Side-chain swaps in a nanobody against sporulation protein Cse60

The starting design is a 126-residue nanobody that sits against a helix, loop and strand of Cse60.

Target: MAIKTKFFLSRRHGLIDIGDLINGFLEENPDIEVIDIKFQSNVSAVADGDVSGTYYNDSALIIYKEVE

Starting design: QVQLQESGGGLVMTGGSLRLSCAVSGRTSGILLMAWFRQAPGKEREFVSGMKWRDDRTYSADSVKDRFTISRDKTKNTVYLQMNSLKPEDTAVYYCAAITLSGYDPDDLEKSFAYWGQGTQVTVSS

Predicted complex (target, then binder):
């Protein structure tokens, strides 16, 4: 009956996307009841010497409970 | 843990075709992506083709995208690489590899390939 959460992070333009991670979790846990999935897209900046870049990240929080 | 076993390699003439198979066994839940890599003697291992497990979307290196096709048989847990119009530069050991949810690293996709087969040799002769 306890509510649980699972958090995932992916790079937006990476080969593995947030949907892949969510589906992988659901396939590994076929007996959970999903209550909600919260999605957020962020920006982060990285600088290393004279090199800088902007990265877009997707994150998801799965809110669920286990049956039984 | 996932276990991968390649088969179907061999000797083939330039212009010929081969189909590689990758048998997937063990704990297959949580597989995110299956891919083929190859490594020729004296060269670094390179990506050939990959398939997302969720939606069967495929990706191939530019050097092979018009000649090689990745596919799977969901009922047999088997991934294939159909290789057509083979050239001598395709000569390599071909590896099947997998990304699983537990091994996924968003900062290093190459390290996320945590499961590898032992490889199958493909030799393309003139």
């Amino acid at each position: 009956m306890a509510i649980k959460t699972k958090f995932f992070l992916s790079r937006r333009h990476g080969l593995i996307d947030i949907g892949d991670l969510i589906n992988g979790f659901l396939e590994e846990n076929p007996d959970i009841e999903v209550i909600d999935i919260k999605f957020q897209s962020n920006v982060s900046a990285v600088a290393d010497g004279d090199v800088s870049g902007t990265y877009y990240n997707d994150s998801a929080l799965i809110i669920y409970k286990e049956v039984e | 843990q996932v276990q991968l076993q390649e088969s179907g390699g061999g000797l083939v003439m330039t212009g010929g075709s081969l189909r590689l198979s990758c048998a997937v066994s063990g704990r297959t839940s949580g597989i995110l992506l299956m891919a083929w890599f190859r490594q020729a003697p004296g060269k670094e291992r390179e990506f050939v083709s990959g398939m997302k497990w969720r939606d069967d979307r495929t990706y191939s290196a530019d050097s092979v995208k018009d000649r090689f096709t990745i596919s799977r048989d969901k009922t047999k847990n088997t991934v294939y690489l159909q290789m057509n119009s083979l050239k001598p530069e395709d000569t390599a050991v071909y590896y099947c590899a997998a990304i699983t949810l537990s091994g996924y690293d968003p900062d290093d996709l190459e390290k996320s390939f945590a499961y590898w087969g032992q490889g199958t040799q493909v030799t393309v002769s003139s």

Numbering is sequential along each chain, not an antibody scheme. The binder's Leu32 and Leu33 (CDR1) meet the target's loop, Lys52 and Arg54 (CDR2) pair with target aspartates, and Leu101 (CDR3) lies between helix and strand. All structures and outcomes here are computed, not measured.

1. Leucine 32, which rests on target Ile16, goes to valine. Predicted engagement falls relative to the running best, the starting design. Val32 touches target Ile16 and Asp20, while binder Arg54 trades target Asp17 and Asp20 for Glu27. The shorter side chain may shift how the binder sits.

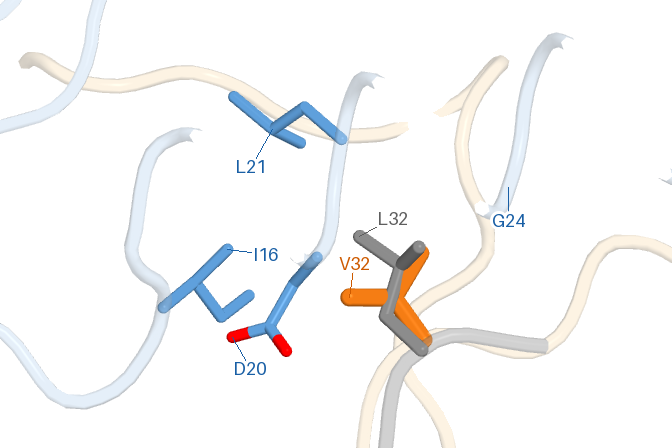
Leucine 32 (gray) to valine (orange), with target Ile16, Asp20, Leu21 and Gly24 in blue. In every panel, a dashed line is a polar contact in that particular model; the text counts only contacts that most of the models share.

2. In CDR3, isoleucine 99 goes to serine and leucine 101 to asparagine. Ile99 grazes target Ile16; Leu101 contacts target Phe8, Leu21, Gly24, Phe25 and Glu28. Predicted binding is judged far worse. No reliable pose emerges; lost hydrophobic packing is a plausible cause, though the swaps cannot be separated.

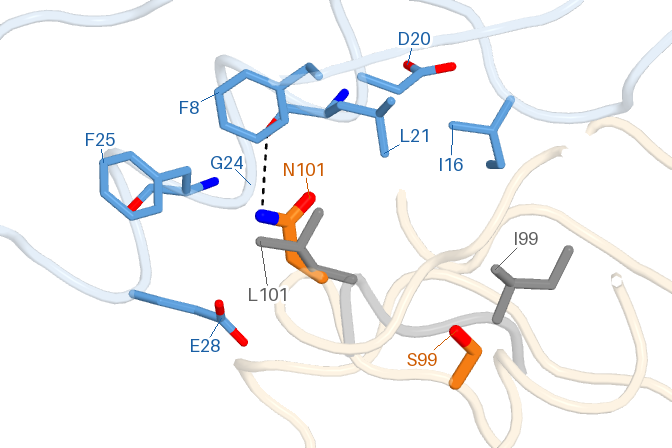
Leucine 101 to asparagine and isoleucine 99 to serine, with target Phe8, Ile16, Asp20, Leu21, Gly24, Phe25 and Glu28.

3. Serine 29 (CDR1), skimming target Glu27 and Glu28, goes to glycine, and leucine 109 (CDR3), against target Leu15, to isoleucine. The variant is predicted to engage about as strongly as the running best. Both new residues make only glancing contact, suggesting that neither original side chain is essential.

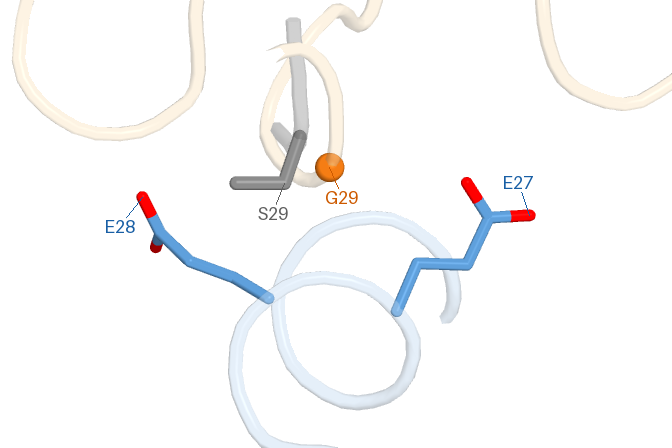
Serine 29 to glycine, with target Glu27 and Glu28.

4. Proline 106 (CDR3), which brushes target Leu9, Ser10 and Arg11, goes to aspartate. The computed verdict is inconsequential. Asp106 forms a salt bridge with target Arg11, perhaps only repaying the cost of taking water from both charges.

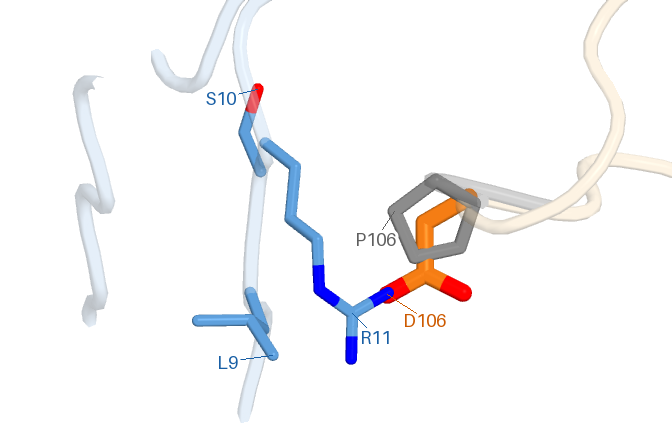
Proline 106 to aspartate, with target Leu9, Ser10 and Arg11.

5. Arginine 54 and tyrosine 104 (CDR3) both go to asparagine. Arg54 bridges target Asp17 and Asp20; Tyr104 covers target Ile16 and Leu21. The modelled complex seems about as tightly bound. Asn104 keeps both partners and Asn54 only grazes the helix, while binder Arg57 pairs with target Asp20, possibly compensating.

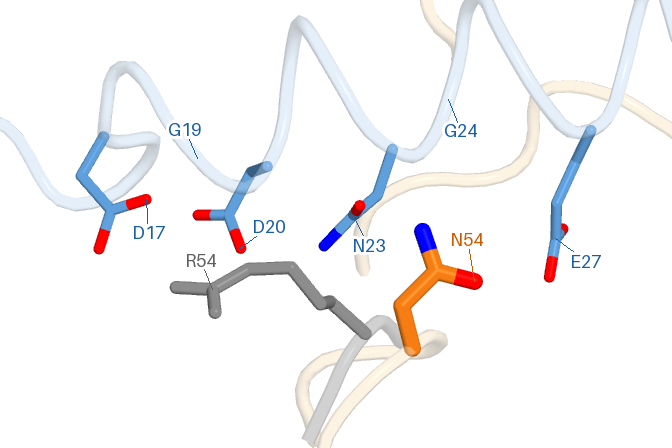
Arginine 54 to asparagine, with target Asp17, Gly19, Asp20, Asn23, Gly24 and Glu27.

6. Glycine 30 (CDR1), just reaching target Glu28, goes to alanine, and tyrosine 104, on target Ile16 and Leu21, to leucine. As modelled, the pair appears to impair binding. The placement is uncertain, so contacts cannot say which swap is responsible.

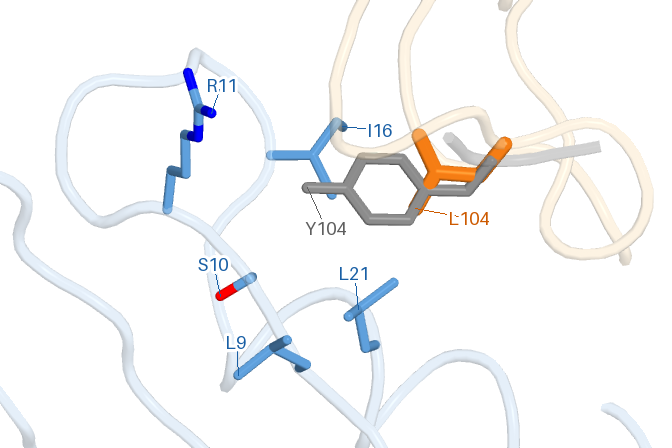
Tyrosine 104 to leucine, with target Leu9, Ser10, Arg11, Ile16 and Leu21.

7. Leucine 32, on target Ile16, and leucine 101, between target Phe8 and the helix, both go to tyrosine. Predicted engagement is greatly reduced. There is no dependable pose; one or both sites may lack room for a ring.

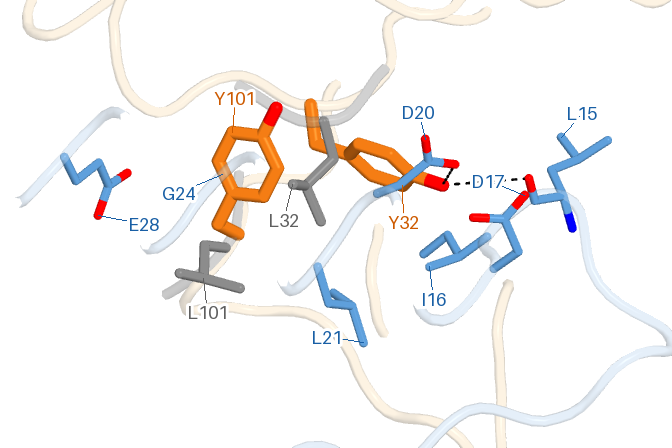
Leucines 101 and 32 to tyrosine, with target Leu15, Ile16, Asp17, Asp20, Leu21, Gly24 and Glu28.

8. Leucine 109, against target Leu15, goes to tryptophan. Predicted binding is judged roughly equivalent. Trp109 covers target Gly14 and Leu15, binder Phe47 also reaches Leu15, and binder Arg54 leaves the aspartates for target Glu27. Extra bulk apparently brings no net benefit.

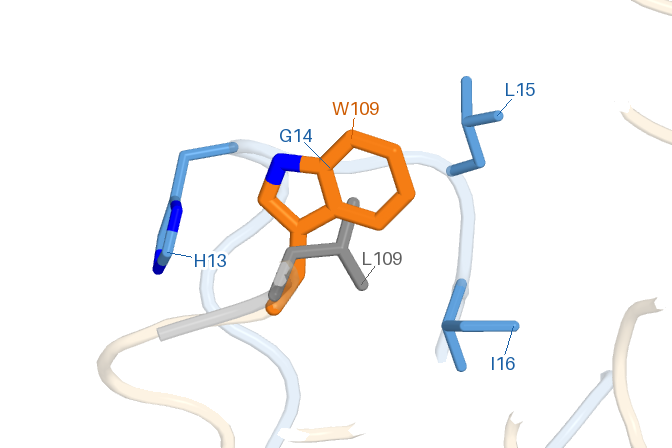
Leucine 109 to tryptophan, with target His13, Gly14, Leu15 and Ile16.

9. Serine 29, near target Glu27 and Glu28, goes to proline, and leucine 32, on target Ile16, to phenylalanine. The variant is expected to engage far less strongly. Its pose is unresolved. Proline may distort CDR1, or the ring may crowd the interface.

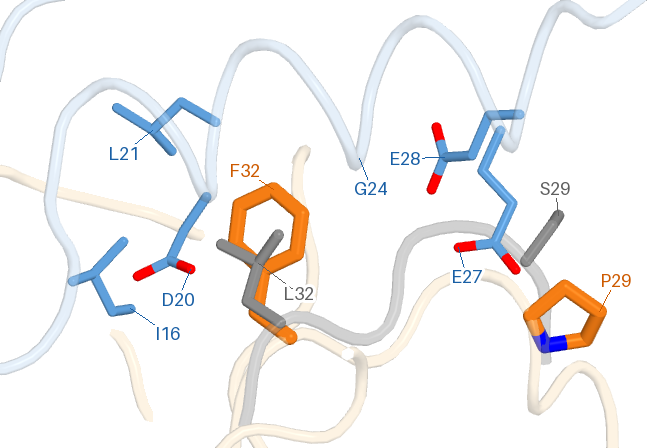
Leucine 32 to phenylalanine and serine 29 to proline, with target Ile16, Asp20, Leu21, Gly24, Glu27 and Glu28.

10. Leucine 32, on target Ile16, goes to alanine. The computed verdict is strongly detrimental. No trustworthy contacts can be read, but the decline from leucine through valine to alanine suggests that this position must fill a hydrophobic space.

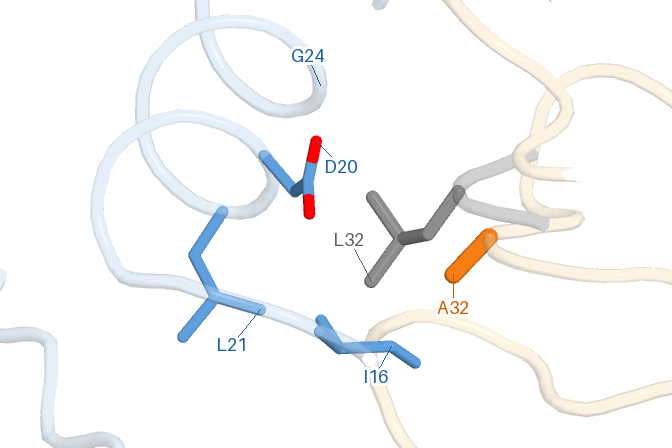
Leucine 32 to alanine, with target Ile16, Asp20, Leu21 and Gly24.

11. Serine 29, lightly touching target Glu27 and Glu28, goes to methionine. The predicted complex seems about as tightly bound. Met29 lies against target Glu27, probably too polar a partner to reward a hydrophobic side chain.

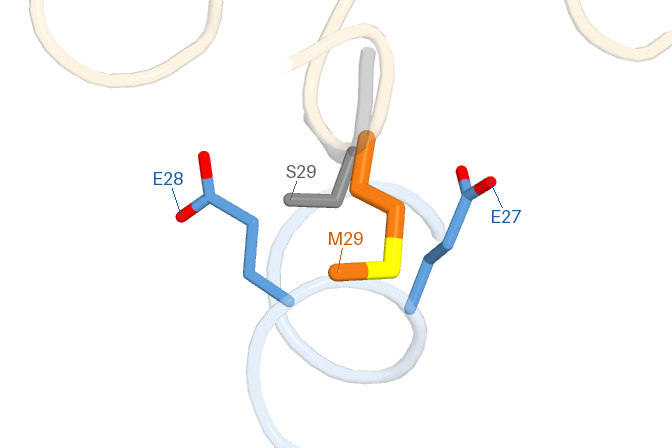
Serine 29 to methionine, with target Glu27 and Glu28.

12. Leucine 101, nestled among target Phe8, Leu21 and Phe25, goes to histidine. The modelled swap appears to weaken binding. The binder cannot be placed reliably; a polar ring likely suits this hydrophobic patch poorly. The starting design remains the running best.

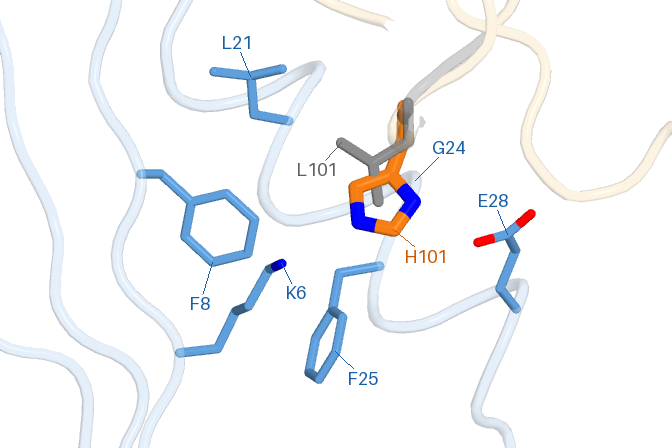
Leucine 101 to histidine, with target Lys6, Phe8, Leu21, Gly24, Phe25 and Glu28.

13. Arginine 54, which bridges target Asp17 and Asp20 and touches Gly19 and Asn23, goes to phenylalanine. Predicted engagement improves, making this the running best. Phe54 lies over target Asn23, Gly24 and Glu27. That glutamate also gains packing from binder Ser29 and a hydrogen bond from the backbone of binder Gly30. Target Gly24, lacking a side chain, may offer the ring a flat seat.

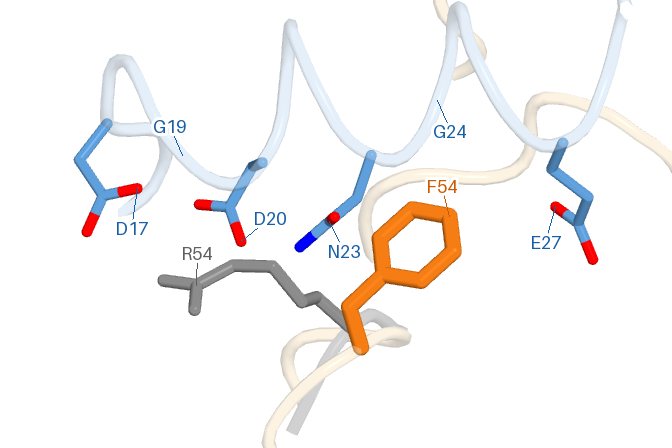
Arginine 54 to phenylalanine, with target Asp17, Gly19, Asp20, Asn23, Gly24 and Glu27.

14. Tryptophan 53 (CDR2), which scarcely reaches target Glu27, goes to lysine. Predicted binding is judged better, and Lys53 joins Phe54 in the running best. Its new salt bridge with target Glu27 probably outweighs any repulsion from binder Asp55, now close to target Asp17.

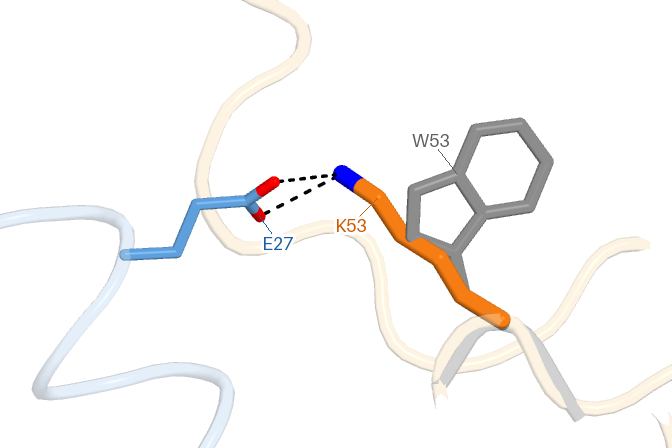
Tryptophan 53 to lysine, with target Glu27.

15. Glycine 30, whose backbone hydrogen-bonds to target Glu27, goes to histidine. The variant is predicted to engage less strongly than the running best. His30 loses that bond and leans on target Glu28, which gains polar contacts with binder Arg27 and Ser29 but loses packing from binder Ser29 and Leu101. A side chain here may keep CDR1 from settling against the helix.

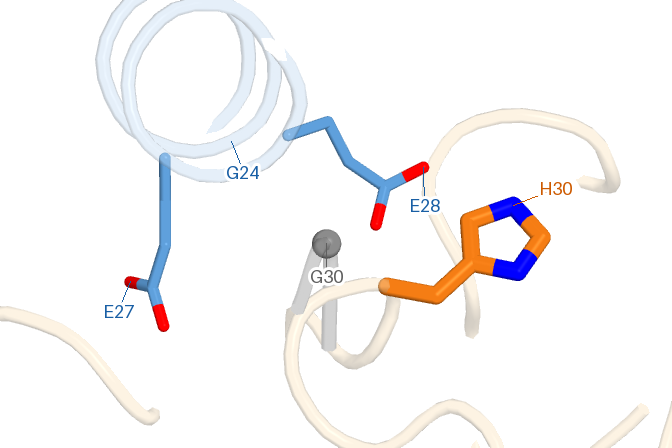
Glycine 30 to histidine, with target Gly24, Glu27 and Glu28.

16. Glycine 30, bonded to target Glu27, goes to threonine, and tyrosine 59 (CDR2), on target Leu15, to lysine. The computed verdict is detrimental. Lys59 keeps its partner, while Thr30 loses the backbone bond and rests on target Glu28. This echoes histidine, though Lys59 may share the blame.

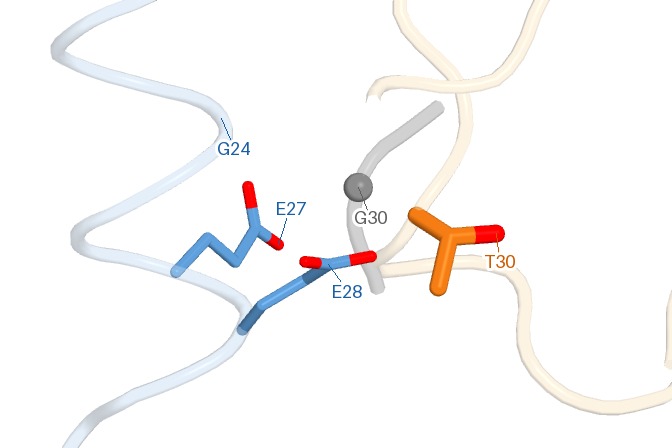
Glycine 30 to threonine, with target Gly24, Glu27 and Glu28.

17. Proline 106, grazing target Leu9 and Arg11, goes to aspartate, and leucine 109, on target Leu15, to glutamate. The modelled complex seems more tightly bound, and both swaps enter the running best. Asp106 touches target Ser10 and engages both the charge and backbone of Arg11. Glu109 lies along target Gly14, Leu15 and Ile16, hydrogen-bonding to the backbone of the last two. Leucine, isoleucine and tryptophan side chains cannot accept such bonds, which may explain the gain. Asp106 alone is neutral in variant 4, but Glu109 is untested alone, so credit stays with the pair.

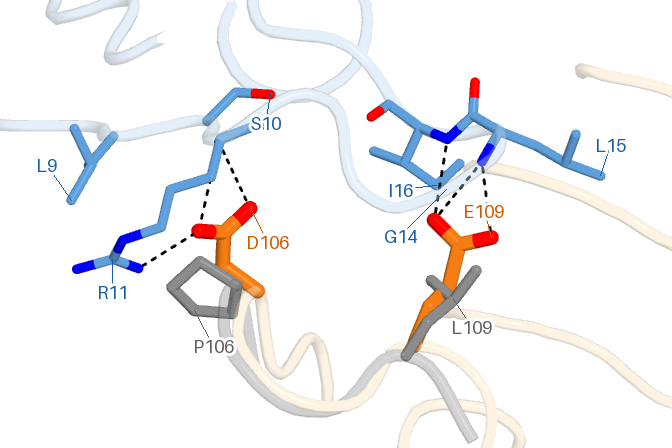
Leucine 109 to glutamate and proline 106 to aspartate, with target Leu9, Ser10, Arg11, Gly14, Leu15 and Ile16.

18. Aspartate 106, contacting target Ser10 and Arg11, goes to tyrosine. As modelled, the swap appears to leave binding essentially unaffected, and it is not kept. Tyr106 spreads over target Leu9, Ser10, Arg11 and Asn57, hydrogen-bonding to the last two. These gains may offset the loss of the salt bridges from binder positions 106 and 107 to target Arg11.

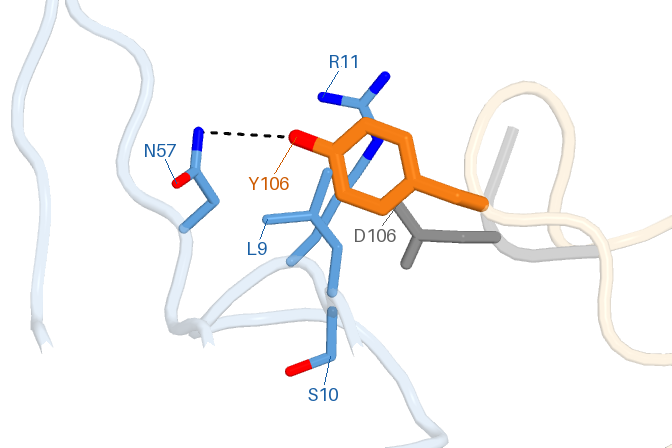
Aspartate 106 to tyrosine, with target Leu9, Ser10, Arg11 and Asn57.

The overall best is variant 17, carrying Lys53, Phe54, Asp106 and Glu109. It is predicted to bind far better than the starting design, with a confidently modelled interface.

Final design: QVQLQESGGGLVMTGGSLRLSCAVSGRTSGILLMAWFRQAPGKEREFVSGMKKFDDRTYSADSVKDRFTISRDKTKNTVYLQMNSLKPEDTAVYYCAAITLSGYDDDDEEKSFAYWGQGTQVTVSS

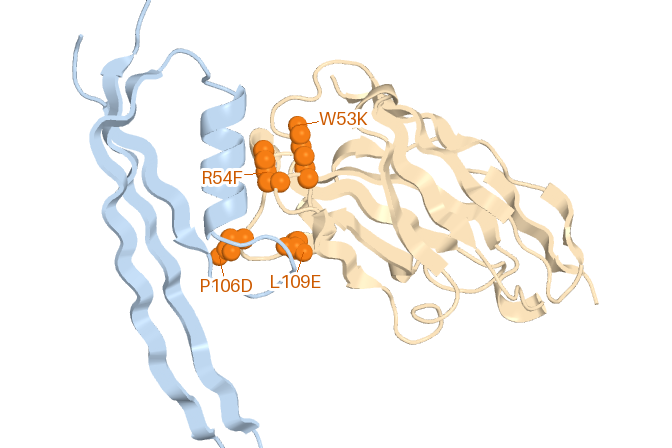
The whole final complex, with the target pale blue, the binder pale orange and side chains that differ from the start as orange spheres.

The predictions favor a hydrophobic center with closely fitting side chains: binder Leu32 on target Ile16, and binder Leu101 among target Phe8, Leu21 and Phe25. Binder Leu33, Tyr59 and Tyr104 add packing, while Lys52 and Asp107 supply salt bridges, although none of these is tested alone.

Along the target's helix, they favor phenylalanine at binder position 54, lysine at 53 facing target Glu27, and glycine at 30, whose backbone bonds to the same glutamate. At the target's loop, they favor binder Glu109, accepting backbone hydrogen bonds, together with Asp106. Position 106 otherwise tolerates proline or tyrosine, and 29 tolerates glycine or methionine.

The predictions disfavor shrinking binder Leu32, making position 101 polar, or adding a side chain at 30. Rings at 32 also look unfavorable, though they appear only alongside other swaps. An extra salt bridge or a broader contact does not by itself ensure stronger predicted binding.